# Fitting a nanobody to a charged surface of galectin-4

A charged protein surface is already well served by water, so a binder must replace the interactions it displaces without pushing like charges together. The site considered here, on the galectin domain of pig galectin-4, posed that problem with a mixture of arginines, lysines and acidic residues around a tryptophan.

Target sequence: YYKPIPGGLRVGMSVYIQGVANEHMKRFFVNFVVGQGPGADVAFHFNPRFDGWDKVVFNSQQDGKWGNEEKKRSMPFRKAPAFELVIMVLPEHYKVVVNGDPFYEFGHRIPVQLVTHLQVDGDLTLQSINFI

Starting nanobody: EVQLVESGGGLVQPGGSLTLSCAASGSTSRINIYAWYRQAPGKKRELVAGITDEGDTKYMDSVKGRFTISRDNAKNSVYLQMNSLRAEDTAVYYCAAIIETPVEDIEYWGQGTLVTVSS

Co-folded model of the target and the binder:
């Protein structure tokens, strides 16, 4: 999935992602992207990892370079059950909520209004994406 | 590149103790996690214990309170102290090293050392 966010991203929006983490999953990610094409900046990178020690990684990318990695060695996703992922765009941070439980708050590094695209890829089956 | 060499396996009586050692060489400064896995005949390989570069530890339930993982950064070595050994602990024990990357974690494995717990 790689599509424009209708009207662009702004504070007060929430992104609702419903899907299933595959039984053979190693990783999936959600990106808020500035523009499109190779080397586009990533304002928000959300990356559950099941390969090795389970963790969720958060970062940004500017000019092709990853910023300071933030990680939580906790896994809110289970393989096979459908999940609901909510990313709330708040004034100071993105708030991540998984299956109704608050998980993490990632401070803004790139202005929210520069984000134009949502990218979702990796070892998951997407069911729906809604912007509210 | 990372190479891992395990040692310290052998035959031990129930209730006994062993210390497994794993010596790492090569690009060891990038290693984020050391872990011990084991595989008994006819069973899947399972995580026994892990230790992070920040000192956090994790144990499988059946070994908690009996096994202790530790690391010595000066010697690039990781250890598994195994106490109160049981027949069910009989397995080949593998040392693993994990380098965390933005694309895919890189895993290195040793050849394994056999632990047999028998009367």
């Amino acid at each position: 999935y790689y599509k424009p966010i209708p009207g662009g991203l702004r504070v007060g929006m929430s992104v609702y992602i419903q899907g299933v983490a595959n039984e053979h999953m190693k990783r999936f990610f959600v990106n808020f992207v500035v523009g499109q094409g190779p080397g586009a900046d990533v304002a928000f990178h959300f990356n559950p990892r099941f390969d090795g020690w389970d963790k969720v990684v958060f970062n940004s990318q500017q000019d092709g370079k990853w910023g300071n990695e933030e990680k939580k060695r906790s896994m809110p996703f289970r393989k096979a059950p459908a999940f609901e992922l909510v990313i709330m765009v708040l004034p100071e941070h993105y708030k991540v909520v998984v299956n109704g439980d608050p998980f993490y708050e990632f401070g803004h590094r790139i202005p929210v209004q520069l984000v134009t695209h949502l990218q979702v890829d990796g070892d998951l089956t997407l069911q729906s994406i809604n912007f509210i | 590149e990372v190479q891992l060499v395990e040692s310290g396996g052998g035959l031990v009586q129930p209730g006994g103790s062993l210390t497994l050692s794993c010596a790492a060489s090569g690009s060891t400064s990038r290693i984020n996690i050391y872990a011990w896995y084991r595989q008994a005949p006819g069973k899947k390989r399972e995580l026994v214990a892990g230790i992070t570069d920040e000192g956090d530890t994790k144990y499988m339930d059946s070994v908690k309170g009996r096994f202790t993982i530790s690391r010595d950064n000066a010697k690039n070595s990781v250890y598994l102290q195994m106490n109160s050994l049981r027949a069910e602990d009989t397995a080949v024990y593998y040392c693993a090293a994990i380098i965390e990357t933005p694309v895919e974690d890189i895993e290195y494995w040793g050849q394994g050392t056999l632990v047999t717990v028998s009367s």

Residues are numbered sequentially along each chain, not by an antibody scheme. All structures and effects on binding were computed, not measured. Each mutant was made from the baseline, the best design up to that point. The first baseline was the starting nanobody, which could not be placed reliably on the target.

## 1. Thr52Gln + Pro102Asp + Val103Ala

With Thr52Gln in CDR2 and Pro102Asp + Val103Ala in CDR3, the binder was predicted to be as poor as the baseline. A longer polar side chain, an added acid and a smaller hydrophobic group produced no dependable binding geometry, and the changes were dropped.

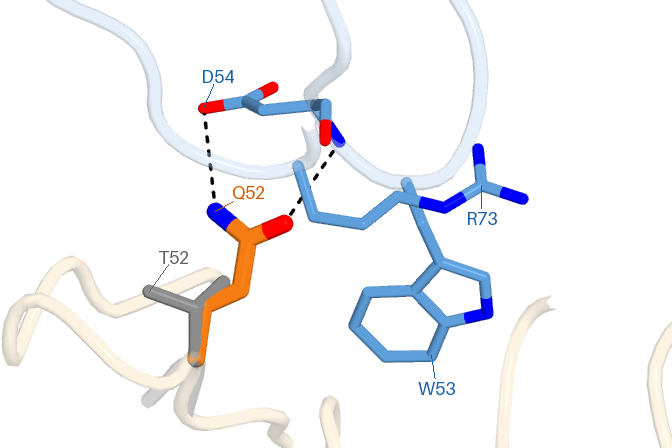
Thr52Gln with target Trp53, Asp54 and Arg73, the old binder overlaid on the new pose (old side chain gray, new orange, target residues blue). The close-ups each come from a single predicted structure, whose polar contacts are dashed; only those that persist from model to model count as bonds in the text.

## 2. Lys58Leu + Pro102Trp + Val103Gln

Lys58Leu + Pro102Trp + Val103Gln was expected to leave the complex as weak as before. Removing a CDR2 charge while giving CDR3 an indole and an amide left the binder's position uncertain. The baseline stood.

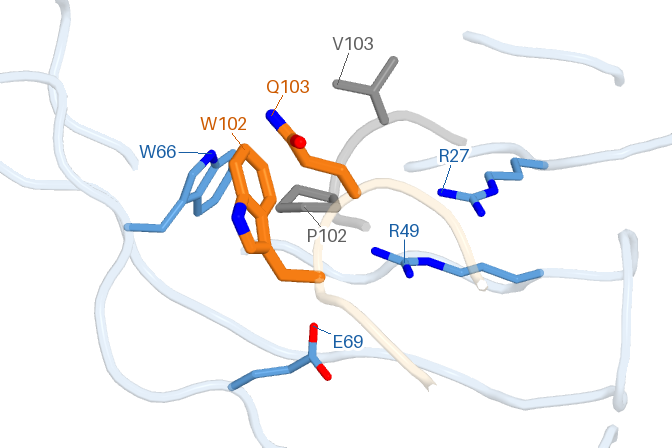
Pro102Trp + Val103Gln with target Arg27, Arg49, Trp66 and Glu69.

## 3. Glu100Tyr + Thr101Gln + Pro102Phe

According to the model, Glu100Tyr + Thr101Gln + Pro102Phe likely had no effect on binding. Aromatic rings can bury considerable surface, but this more aromatic CDR3 found no convincing fit and was set aside.

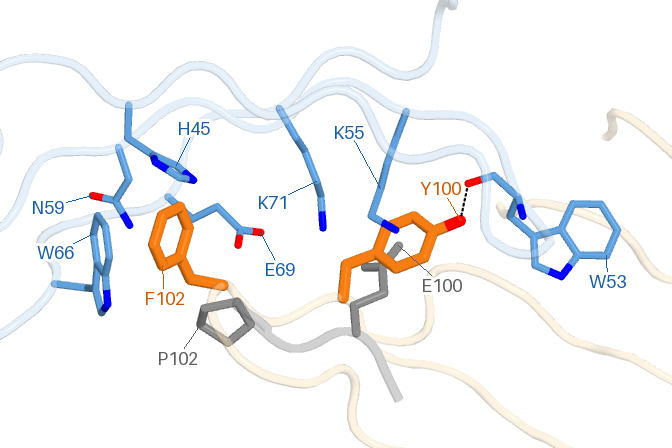
Glu100Tyr + Pro102Phe with target His45, Trp53, Lys55, Asn59, Trp66, Glu69 and Lys71.

## 4. Asp105Arg

After Asp105Arg, the modelled complex remained just as poor. Neither the acid nor the base at this CDR3 position gave a trustworthy structure, so the tie said little about which charge suited it. Asp105 stayed.

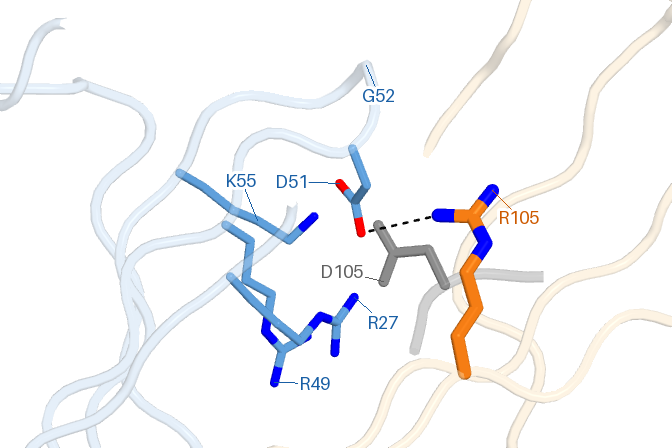
Asp105Arg with target Arg27, Arg49, Asp51, Gly52 and Lys55.

## 5. Ile33Tyr + Ile51Val + Val103Tyr

Ile33Tyr + Ile51Val + Val103Tyr was predicted to be a wash. Adding tyrosines to CDR1 and CDR3 and trimming a CDR2 side chain yielded no reliable contacts to interpret. None of the changes was kept.

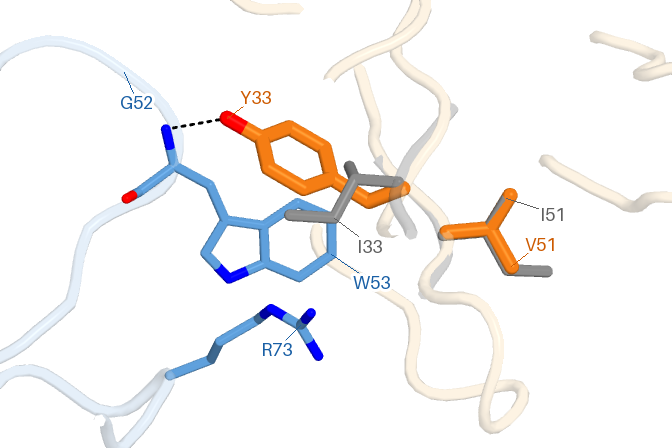
Ile33Tyr + Ile51Val with target Gly52, Trp53 and Arg73, the old binder overlaid on the new pose.

## 6. Asp105Tyr

For Asp105Tyr, the model indicated unaltered, poor binding. Exchanging the CDR3 carboxylate for a neutral aromatic group left the placement unresolved, and the starting design remained the baseline.

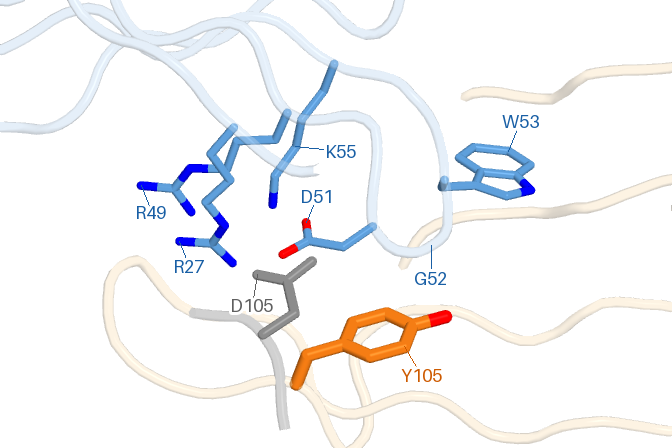
Asp105Tyr with target Arg27, Arg49, Asp51, Gly52, Trp53 and Lys55.

## 7. Ile106Lys

Ile106Lys in CDR3 gave a better predicted binder than the baseline. The nanobody now had a definable position on the target, yet Lys106 itself made no persistent contact, so its contacts did not explain the gain. Lysine tolerates water better than isoleucine does and may have favored a useful loop conformation. This mutant became the baseline.

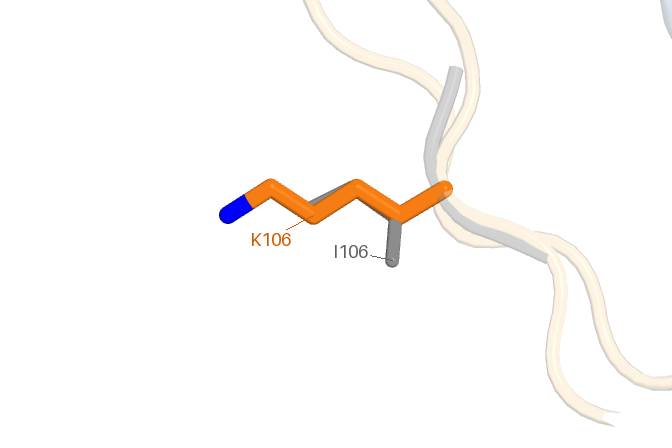
Ile106Lys, the old binder overlaid on the new pose, with no target residue near enough to draw.

## 8. Thr52Gln + Val103Ala + Glu107Val

Thr52Gln + Val103Ala + Glu107Val was expected to strengthen the complex greatly. In CDR2, Thr52 had rested against target Arg73, and the longer Gln52 kept that packing while adding a hydrogen bond. In CDR3, Ala103 preserved valine's backbone hydrogen bond to target Arg27. Glu107 had grazed target Gly52, whereas Val107 grazed both Gly52 and Asp51.

Elsewhere, binder Thr101 gained a backbone hydrogen bond to target Arg27, and binder Asp105 gained a salt bridge to that arginine and a backbone hydrogen bond to target Asp51. Removing an acid near Asp51 may have let CDR3 settle closer, although this mutant alone could not apportion the credit. All three changes were carried forward.

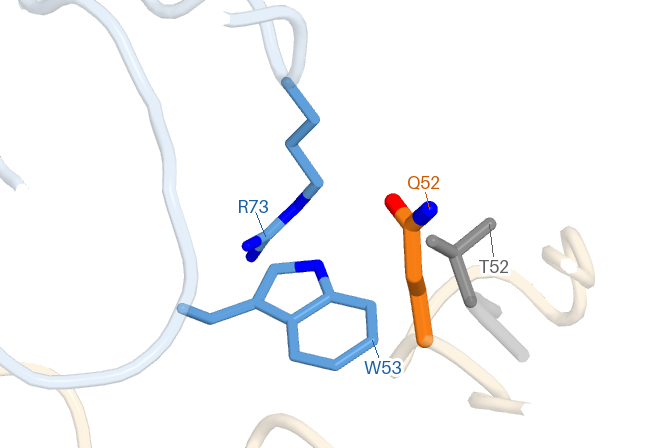
Thr52Gln with target Trp53 and Arg73.

## 9. Ile33Phe

By the model's account, Ile33Phe diminished binding sharply. Ile33 in CDR1 had packed against target Trp53, but with phenylalanine the binder lost its defined position. Pairing aromatic rings can be favorable, though here the larger, rigid ring probably did not fit the space that isoleucine filled. Ile33 was retained.

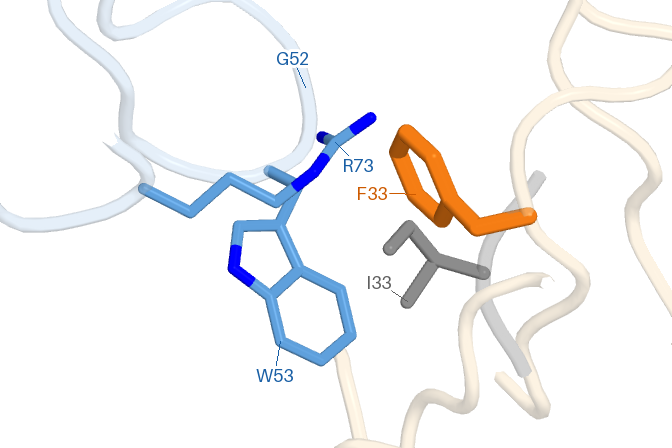
Ile33Phe with target Gly52, Trp53 and Arg73.

## 10. Ile33Met + Lys58Ile + Asp105Lys

Owing to Ile33Met + Lys58Ile + Asp105Lys, the predicted complex weakened severely. In the baseline, binder Ile33 and Lys58 both lay against target Trp53. Binder Asp105 formed salt bridges with target Arg27 and Lys55 and hydrogen bonds to the backbone of target Gly52 and Trp53.

The mutant had no credible binding geometry and was discarded. Placing lysine beside the target's positive charges was a plausible cause, but disturbed packing around the tryptophan could also have contributed.

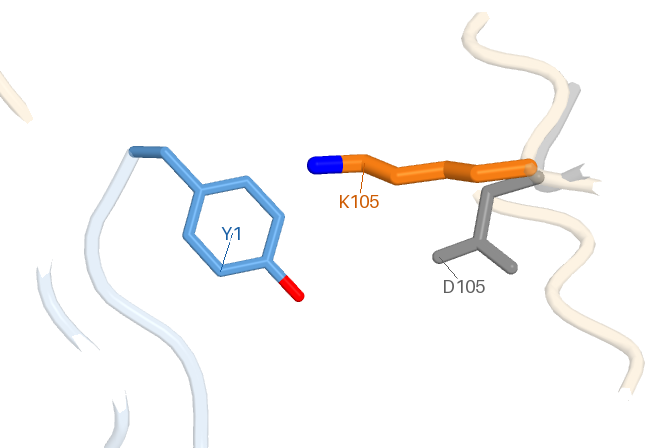
Asp105Lys with target Tyr1, the old binder overlaid on the new pose.

## 11. Asp53Lys

Asp53Lys was likely a wash for predicted binding. Binder Asp53 in CDR2 had formed a salt bridge with target Arg73, while lysine made no lasting target contact. Salt bridges can barely repay the cost of shedding water, and a flexible lysine can turn away from a like charge, which may explain the tolerance. The baseline was unchanged.

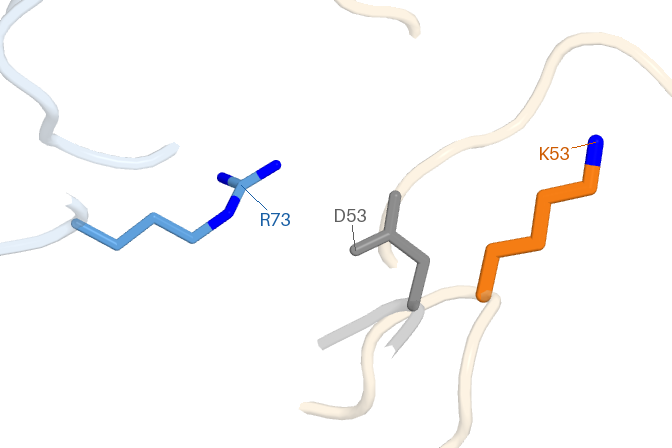
Asp53Lys with target Arg73.

## 12. Gln52Thr + Ala103Val + Val107Lys

The computed result for Gln52Thr + Ala103Val + Val107Lys was essentially unaltered binding. Binder Thr52 lost the hydrogen bond to target Arg73 but still packed there, and binder Glu54 gained a salt bridge to that arginine. Val103 kept the backbone bond to target Arg27, and Lys107 only brushed target Gly52.

The baseline stayed, but the tie was informative because this sequence differed from mutant 7 only by having lysine instead of glutamate at 107. The large gain in mutant 8 therefore probably owed more to losing Glu107 than to acquiring Gln52 or Ala103.

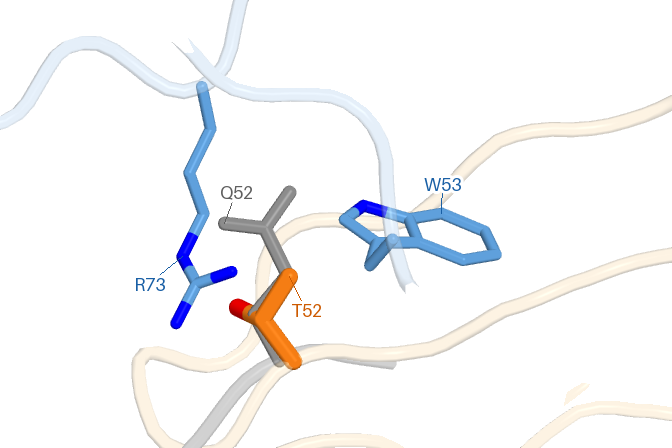
Gln52Thr with target Trp53 and Arg73.

## 13. Asp105Trp

With Asp105Trp, the nanobody was predicted to be a far poorer binder than the baseline. The compact aspartate had nestled against target Asp51 and Gly52 while pairing with target Arg27 and Lys55. Tryptophan removed the charge and added bulk, and no reliable placement survived, so Asp105 was kept. Replacing it in mutants 4 and 6 had presumably seemed harmless because there was no settled interface to lose.

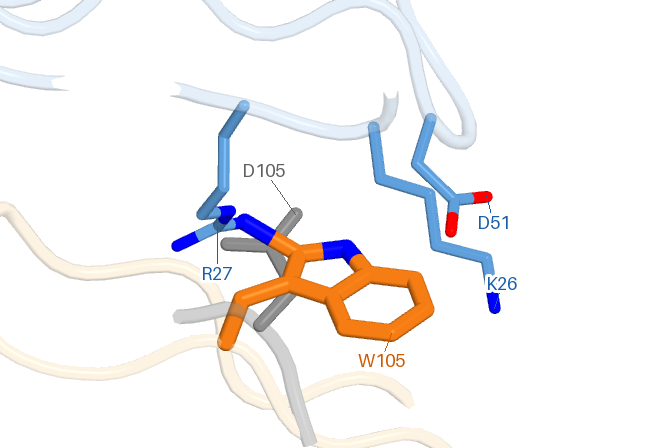
Asp105Trp with target Lys26, Arg27 and Asp51, the old binder overlaid on the new pose.

## 14. Gly50Phe

Gly50Phe was expected to weaken the complex greatly. Gly50 in CDR2 had only lightly touched target Trp53, yet the mutant could not be positioned with confidence. Glycine's lack of a side chain probably left room for the target's indole, room that a phenyl ring would occupy. The change was rejected.

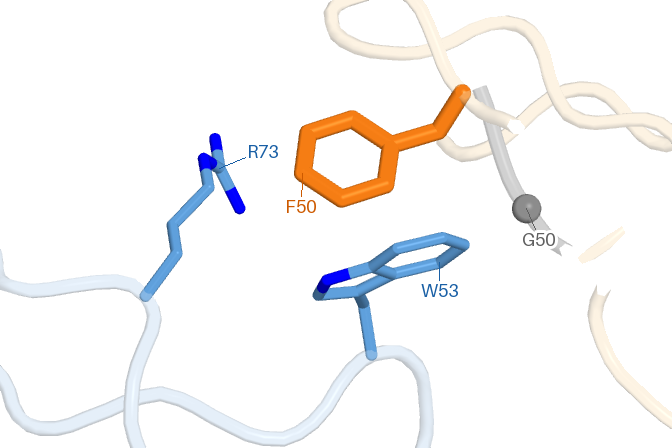
Gly50Phe with target Trp53 and Arg73.

## 15. Arg30Leu + Glu54Asp + Pro102Asp

From the model, Arg30Leu + Glu54Asp + Pro102Asp likely enhanced binding by a large margin. Position 30 in CDR1 made no consistent target contact before or after. In CDR2, Asp54 just reached target Arg73, whereas Glu54 had lacked a steady partner. In CDR3, Asp102 kept proline's backbone hydrogen bond to target Arg27 but brought a like charge near target Glu69.

Other contacts shifted. Binder Ile33 gained packing against target Arg73, and binder Gln52 moved its hydrogen bond from Arg73 to target Trp53. Binder Lys58 left that tryptophan and hydrogen-bonded to the Arg73 backbone. A more negative binder may have suited this largely basic site, or removing proline may have relaxed CDR3, but no single change could be credited. All three were kept.

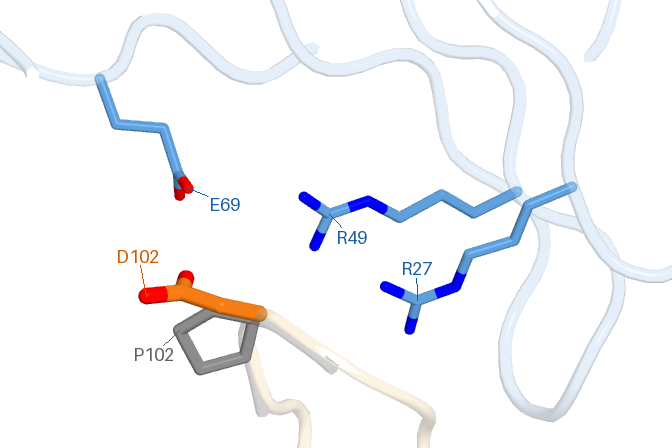
Pro102Asp with target Arg27, Arg49 and Glu69.

## The resulting design

Mutant 15 was the overall best, with a confidently modelled interface and far better predicted binding than the start. It carried Arg30Leu + Thr52Gln + Glu54Asp + Pro102Asp + Val103Ala + Ile106Lys + Glu107Val.

Final sequence: EVQLVESGGGLVQPGGSLTLSCAASGSTSLINIYAWYRQAPGKKRELVAGIQDDGDTKYMDSVKGRFTISRDNAKNSVYLQMNSLRAEDTAVYYCAAIIETDAEDKVYWGQGTLVTVSS

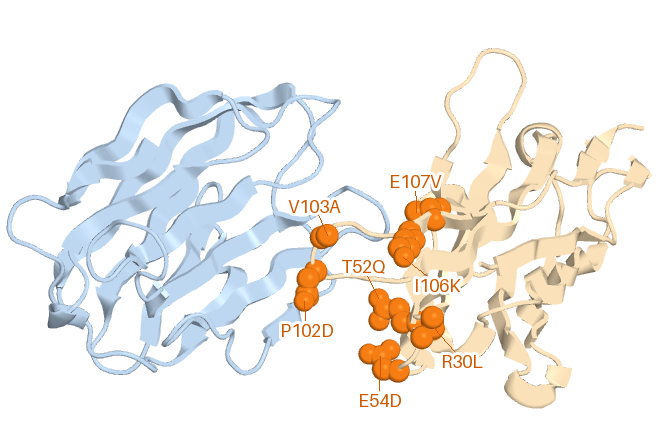
The whole final complex, with the target pale blue, the binder pale orange and side chains that differ from the start as orange spheres.

## What this target wants from a binder

The predictions favored acids facing the target's basic residues. Binder Asp105 paired with target Arg27 and Lys55, despite the nearby target Asp51. Binder Glu100 paired with target Lys55, Lys71 and Arg73, although it was never changed alone. Framework Lys44 added a salt bridge to target Glu23, while the bridge from binder Asp53 appeared dispensable. Binder positions 101 to 103 held target Arg27 through backbone hydrogen bonds, with some freedom of side chain at 102 and 103.

Around target Trp53, the predictions favored small or aliphatic binder residues, namely Ile33, Ala35, Leu47, Gly50 and Ile98. Polar Gln52 and Lys58 supplied hydrogen bonds to target Trp53 and Arg73, respectively. Outside the close contacts, the predictions favored lysine over isoleucine at binder position 106, and valine or lysine at 107. They argued against glutamate at 107, phenylalanine at 33 or 50, and giving up the small acid at 105.